The target was a cyclase from Anaerobacillus.

Target sequence: MFSGEFIYKTKLPIKKEVAWTFFNDISNLVRITTFPKITIVSHSGTKKGSVTELDLNFFLFSKKWTLTYIDVEKGEFFTDVSDTVPFPFKSWEHTHSFEEVGEETVMFDKVKFESYVPSFIAKIGLSIMFKGRQQSLKKHLPI

Starting nanobody, numbered sequentially along the chain: QVQLQESGGGLVQAGGSLRLSCAASGNPISSLSIGWYRQAPGKEREFVAAILTTDVILYADSVKGRFTISRDNAKNTVYLQMNSLKPEDTAVYYCASIDLRYWGQGTQVTVSS

Modelled complex:
């Protein structure tokens, strides 16, 4: 069992409140994920203690992903955890944070994880995943 | 050159309604992600609502459920329908592209008690 930490930085030419409003809405996070296809099974909000259930469709099979929001500061960050995250991960903690610099926002995705593969390999996978999300994001936001 | 022009502001009593318009020229409105911002005297400019080129709609928490943003491509216009207005909504309202490259001149909305 391997543990690690990964950080992905995204610069957005928009104000922090616009970025927050986009990313704090689970429907928008689903929209920018192209694979696996995500369906929201249940979602009661992003307040501390809220639970969200997702169905992940990998074309030939599906997997349930359950996450819990454990810390939220409106307009600044939110953190979710899961132990049903898909292979190669056993568990993870994902913090979405936003810093405003002038008229722009720097968004950080910090993932603390446990994986069945070496952390180096897991980080390569996370890098590919977040780069893919960034490409999808360009369709919705000016980046 | 893209130009944005707001209209529809005015004086209204609390609980009333107004519809703001943001008319675009120089580019189709469908090619722009348009937001509404407001600034009250002595306060920082704040985000109100936006409609993205992909039809994703965003609302600030303070206006969610009371304001509705929409786009009419034929009229090249974005609208902000403001219902259940409160004195706290009093501000100059600006439409702008969400990357803040293009701004309107602003329209005053005043909500009296």
């Amino acid at each position: 069992m391997f543990s690690g930490e990964f950080i992905y930085k995204t610069k957005l030419p928009i104000k922090k409140e616009v970025a927050w409003t986009f990313f704090n809405d689970i429907s928008n996070l689903v929209r920018i994920t192209t694979f696996p296809k995500i369906t929201i099974v249940s979602h009661s909000g992003t307040k501390k203690g809220s639970v969200t259930e997702l169905d992940l469709n990998f074309f030939l099979f599906s997997k349930k992903w359950t996450l819990t929001y454990i810390d939220v500061e409106k307009g600044e960050f939110f953190t979710d955890v899961s132990d049903t995250v898909p292979f190669p991960f056993k568990s993870w903690e994902h913090t979405h944070s936003f810093e405003e610099v002038g008229e722009e926002t720097v968004m950080f995705d910090k993932v603390k994880f446990e994986s069945y593969v070496p952390s180096f390999i897991a980080k390569i996978g996370l890098s590919i995943m977040f780069k893919g999300r960034q490409q999808s994001l360009k369709k919705h936001l000016p980046i | 050159q893209v130009q944005l022009q707001e209209s529809g502001g005015g004086l209204v009593q609390a609980g009333g309604s107004l519809r703001l318009s943001c008319a675009a020229s120089g580019n189709p409105i469908s090619s722009l992600s348009i937001g509404w911002y407001r600034q009250a005297p002595g306060k920082e400019r704040e985000f109100v609502a936006a409609i993205l080129t992909t039809d994703v709609i965003l609302y600030a928490d303070s206006v969610k459920g009371r304001f509705t943003i929409s786009r009419d491509n034929a009229k090249n216009t974005v609208y902000l329908q403001m219902n259940s207005l409160k004195p706290e909504d009093t501000a100059v309202y600006y439409c702008a592209s969400i990357d803040l490259r293009y701004w309107g001149q602003g329209t005053q909305v005043t909500v009296s008690s």

All structures and effects on binding described here were computational predictions, plausible but not measured.

The first design replaced L with Y at position 52, in the binder's CDR2, where the leucine had rested against target residues F22 and H140. Under this replacement, predicted affinity fell sharply, and the starting sequence remained the parent. The variant could not be placed reliably on the target, but a rigid, hydroxyl-bearing ring may have been too large for the space beside these two helical residues.

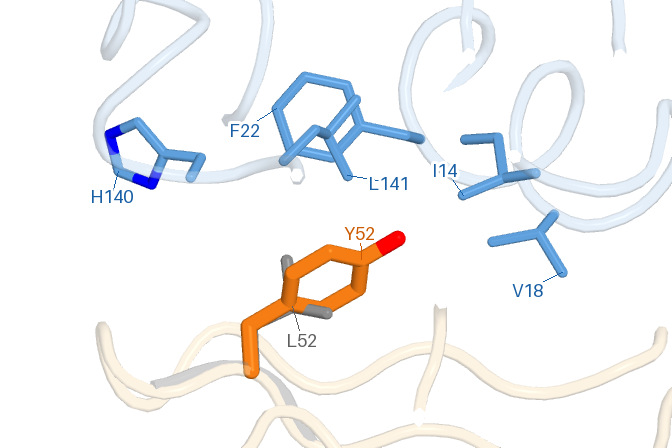
L to Y at position 52, laid onto the parent's pose, with the old side chain gray, the new one orange, and target residues including F22, H140 and L141 blue. In every panel, a dashed line is a polar contact in that particular model; only those that persist from model to model count as bonds in the text.

The next design replaced Y with R at position 59 in CDR2, where the tyrosine had only grazed target T21. With arginine, the binder was expected to bind more tightly, and this became the parent sequence. R59 also just grazed T21, while binder D99 gained a contact with target P13. The local contacts did not explain the improvement.

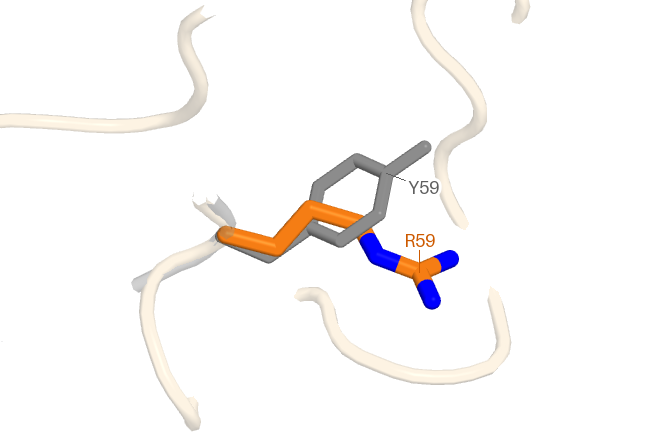
Y to R at position 59, with no target residue near enough to be shown.

At neighbouring position 58, L was replaced with M. The leucine had lain against T21 and F22 on a target helix. Compared with the parent sequence, the variant's predicted binding was judged worse. Methionine reached the same two residues, but the contact between binder D99 and target P13 disappeared. A branched side chain perhaps fitted this surface better than a longer, more flexible one.

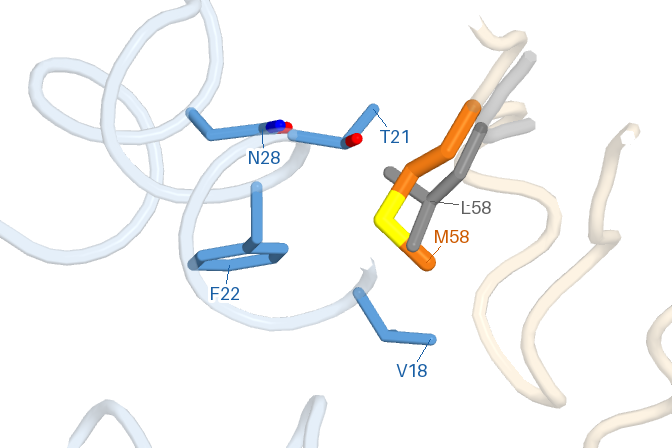
L to M at position 58, with target V18, T21, F22 and N28.

The same contact with target T21 and F22 was altered by replacing L with H at position 58. With this replacement applied, modelled binding was reduced. The nanobody adopted a different pose, with H58 against target I70, suggesting that a polar ring was a poor substitute for leucine at the original site.

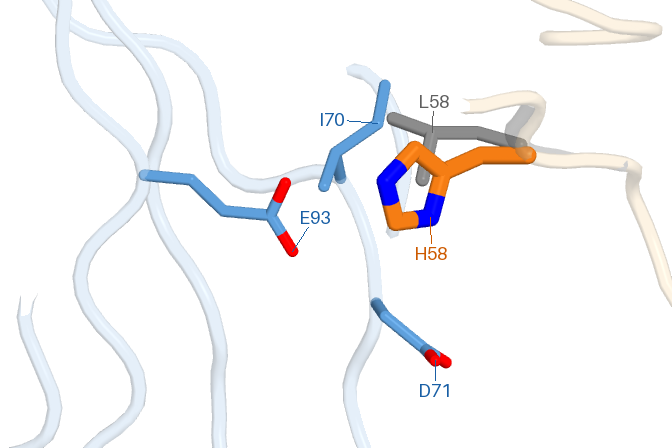
L to H at position 58, with the parent laid onto the new pose near target I70, D71 and E93.

One design combined S to A at position 33 in CDR1 with T to D at position 54 and R to L at position 59 in CDR2. S33 had lightly touched target H140, T54 had packed against it and formed a hydrogen bond, and R59 had brushed target T21. Relative to the parent sequence, this design was predicted to bind about the same, and it was not carried forward. A33 made no steady contact, whereas D54 and L59 preserved their predecessors' interactions. The hydrogen bond apparently tolerated another polar side chain, and the charge at position 59 seemed dispensable, although opposing effects could have cancelled.

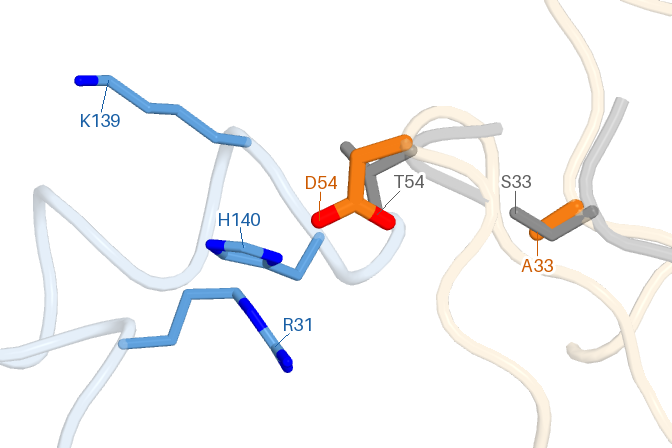
T to D at position 54 and S to A at position 33, with target R31, K139 and H140.

In CDR3, L was replaced with S at position 100, where the leucine had leaned on target loop residues K15 and E103. Computed affinity went up, and the replacement entered the parent sequence. S100 formed a hydrogen bond to E103. A small hydroxyl-bearing side chain probably suited these charged surroundings better than a hydrophobic one.

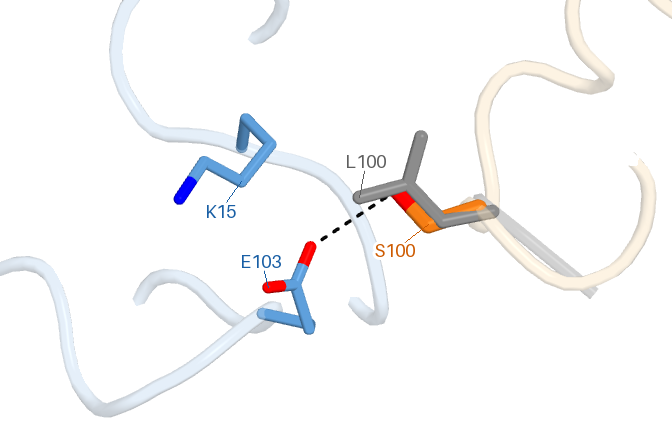
L to S at position 100, with target K15 and E103.

Next came I to L at position 57, a CDR2 residue without persistent target contact. With this replacement, the binder was expected to bind just as tightly, and the parent sequence was retained. Leucine likewise made no lasting contact, which probably explained why this conservative exchange mattered little.

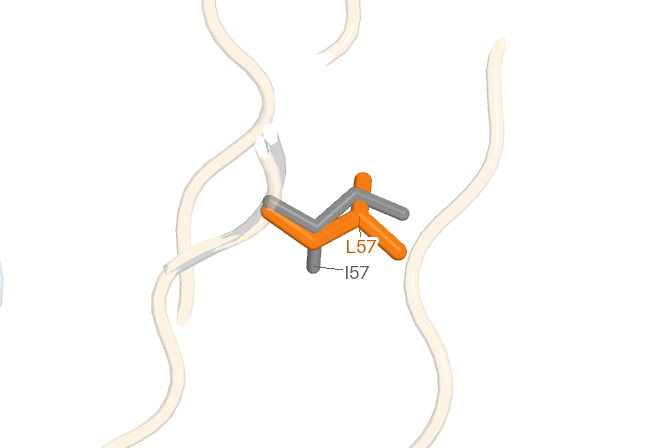
I to L at position 57, with no target residue near enough to be shown.

Another design replaced L with P at position 58, beside target T21 and F22. When the variant was assessed against the parent sequence, its predicted binding was judged far worse. No dependable pose emerged. Proline restricts the backbone and lacks an amide hydrogen, so it may have distorted CDR2 as well as removing the leucine's packing.

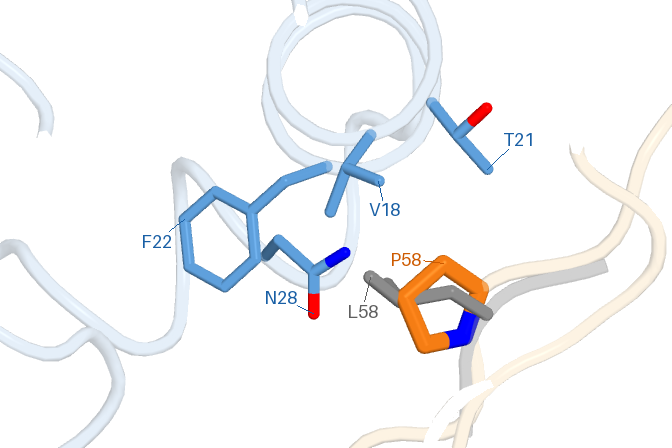
L to P at position 58, laid onto the parent's pose near target V18, T21, F22 and N28.

At position 99 in CDR3, D was replaced with H. The aspartate had made only glancing contact with target loop residues P13, I14 and P142. With histidine in place, modelled binding was greatly reduced. The complex had no well-defined arrangement, and the light earlier contacts did not explain so large a loss. Either removing the negative charge or introducing a ring could have contributed.

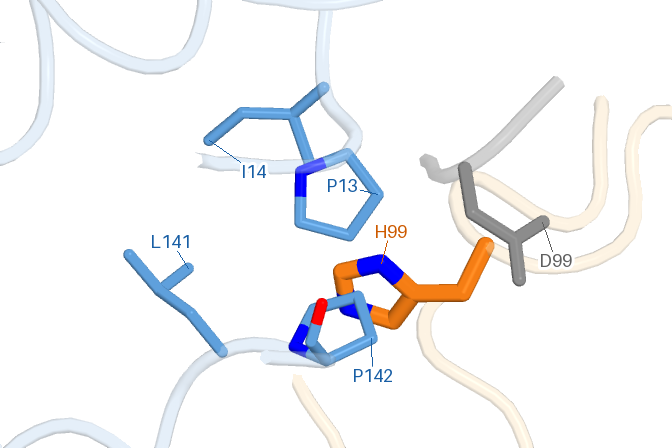
D to H at position 99, laid onto the parent's pose near target P13, I14, L141 and P142.

A further design combined S to T at position 31 in CDR1, T to I at position 53 in CDR2, and D to E at position 99. S31 had lacked steady contact, T53 had brushed target K139, and D99 had skimmed target P13, I14 and P142. Relative to the parent sequence, the combination was predicted to bind better, and all three replacements were carried forward. The contacts at these positions were essentially unchanged and offered no explanation. Glutamate preserved the negative charge and isoleucine added nonpolar surface, but no single replacement could be credited.

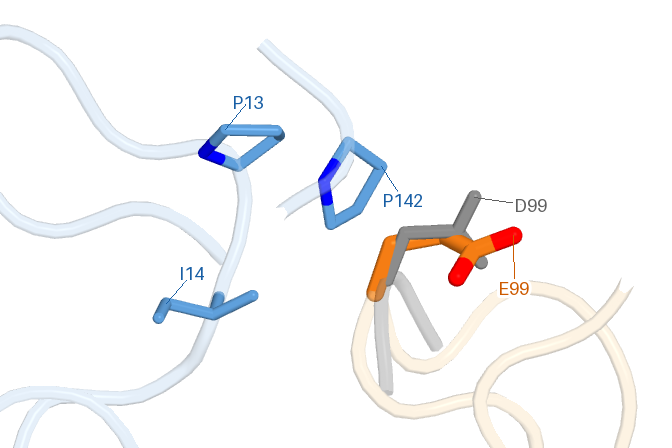
D to E at position 99, with target P13, I14 and P142.

L was then replaced with Q at position 52, where the leucine by now nestled against target F22, H140 and L141. Under this replacement, predicted affinity dropped steeply. No credible pose was found. Taken with the tyrosine result, this suggested that the largely hydrophobic site required a side chain both nonpolar and modest in size.

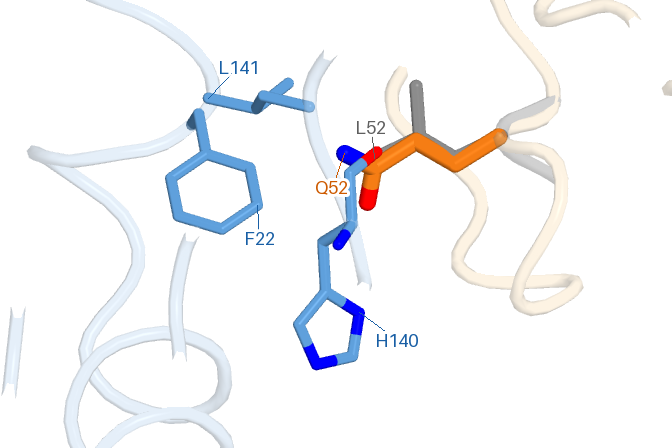
L to Q at position 52, laid onto the parent's pose near target F22, H140 and L141.

The following design replaced I with D at position 53, which had just reached target K139. With aspartate, the binder was expected to bind much less tightly. Its placement became uncertain, even though an acid near a lysine might have formed a salt bridge. The cost of partly shielding a charge from water possibly outweighed any attraction.

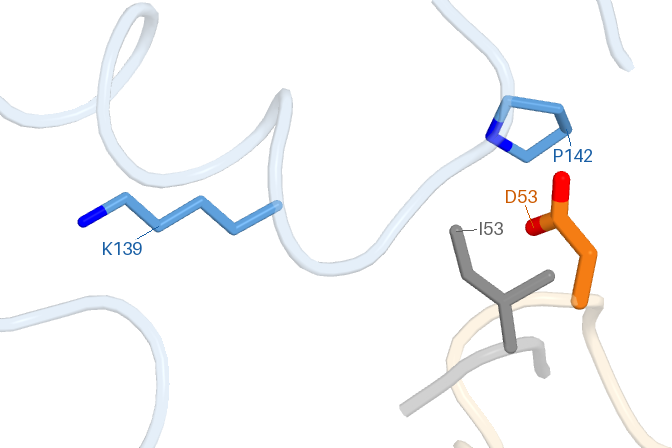
I to D at position 53, with target K139 and P142.

Three CDR2 replacements were made together: L to F at position 52, L to G at position 58, and R to E at position 59. L52 had contacted target F22, H140 and L141, L58 had rested on F22, and R59 had grazed T21. Against the parent sequence, the variant's computed binding was judged far worse. It yielded no trustworthy pose. Added bulk, lost packing and charge reversal were all plausible causes that could not be separated.

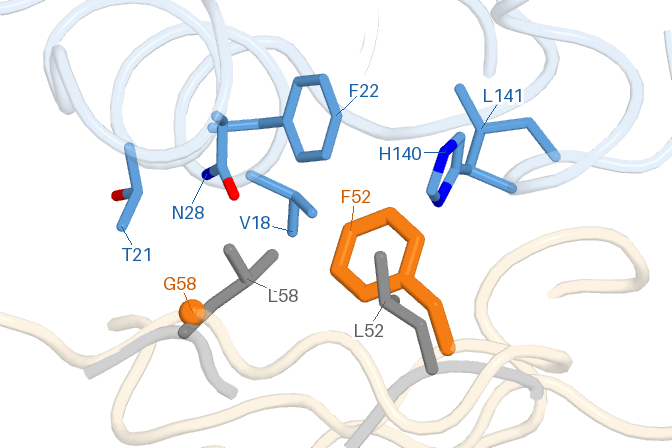
L to F at position 52 and L to G at position 58, with target residues including T21, F22, H140 and L141.

At position 53, in marginal contact with target K139, I was also replaced with E. With this replacement applied, predicted binding was severely reduced. The binder could not be positioned with confidence. Since acids of both lengths fared badly where threonine and isoleucine had been accommodated, negative charge or the loss of branching near the backbone was a likely cause.

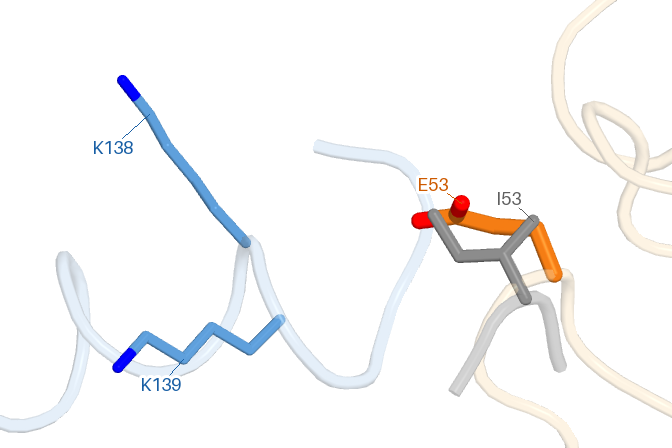
I to E at position 53, with target K138 and K139.

Another design replaced L with F at position 58, where the leucine sat against target F22. Relative to the parent sequence, it was predicted to bind far worse. No convincing complex formed, despite the possibility of aromatic stacking. Together with methionine, histidine and proline, phenylalanine suggested that leucine's shape mattered beyond its hydrophobicity.

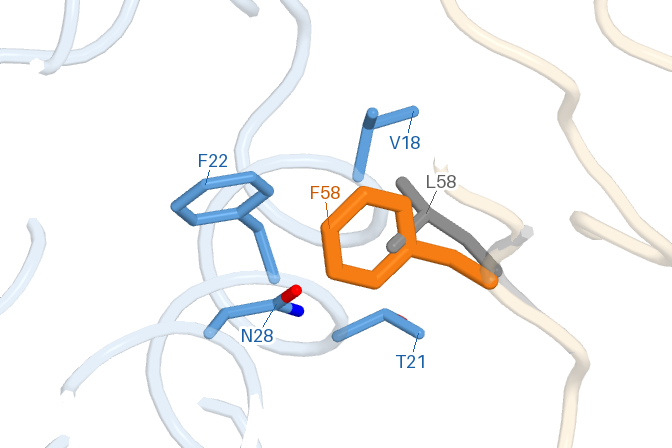
L to F at position 58, laid onto the parent's pose near target V18, T21, F22 and N28.

In CDR1, S was replaced with V at position 33, which had lightly touched target H140. Under this replacement, computed affinity went down sharply. V33 brushed target H140 and P142, and binder E99 settled more closely against target P13 and P142. These added contacts did not account for the loss. Because alanine had been tolerated in an earlier combination, the position may have had room only for a small residue.

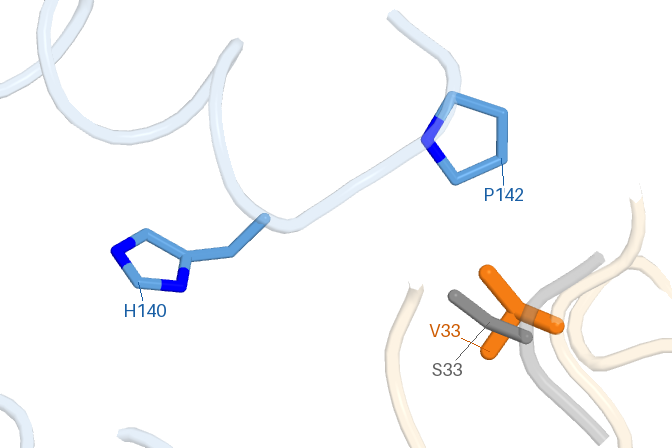
S to V at position 33, with target H140 and P142.

The best design overall carried S to T at position 31, T to I at position 53, Y to R at position 59, D to E at position 99, and L to S at position 100. It was predicted to bind far better than the starting nanobody, with moderate confidence in the modelled interface.

Final sequence: QVQLQESGGGLVQAGGSLRLSCAASGNPISTLSIGWYRQAPGKEREFVAAILITDVILRADSVKGRFTISRDNAKNTVYLQMNSLKPEDTAVYYCASIESRYWGQGTQVTVSS

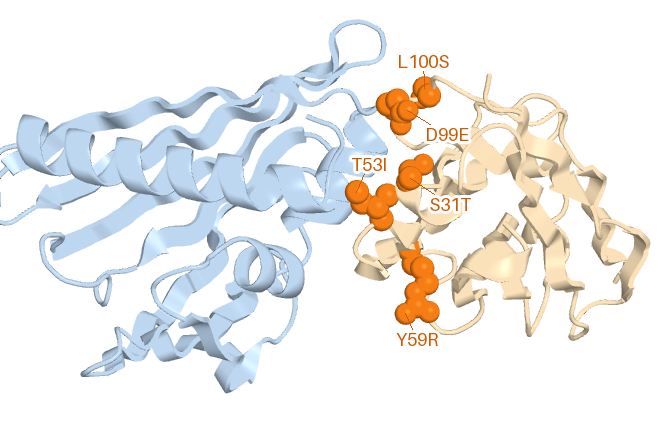
The final complex, with the target pale blue, the binder pale orange, and side chains differing from the start as orange spheres.

The predictions favored a binder that kept its hydrophobic centre while its periphery changed. Leucine was preferred at position 52, against target F22, H140 and L141, and at position 58, against F22. Position 54 supplied a hydrogen bond to target H140 with either threonine or aspartate. The remaining interface residues were never varied: framework F47 lay against target E17, V18 and T21 with a backbone hydrogen bond to E17, V56 met target R31, framework D61 formed a salt bridge with target K74, and I98 rested on target I14 and P142.

Around this centre, the predictions favored serine at position 100 facing target E103, arginine over tyrosine at 59, a small residue at 33, an uncharged branched residue at 53, and an acidic residue at 99. They argued against aromatic or polar replacements at 52, every tested departure from leucine at 58, acids at 53, histidine at 99 and valine at 33. Even positions that scarcely reached the target could not be assumed free to vary.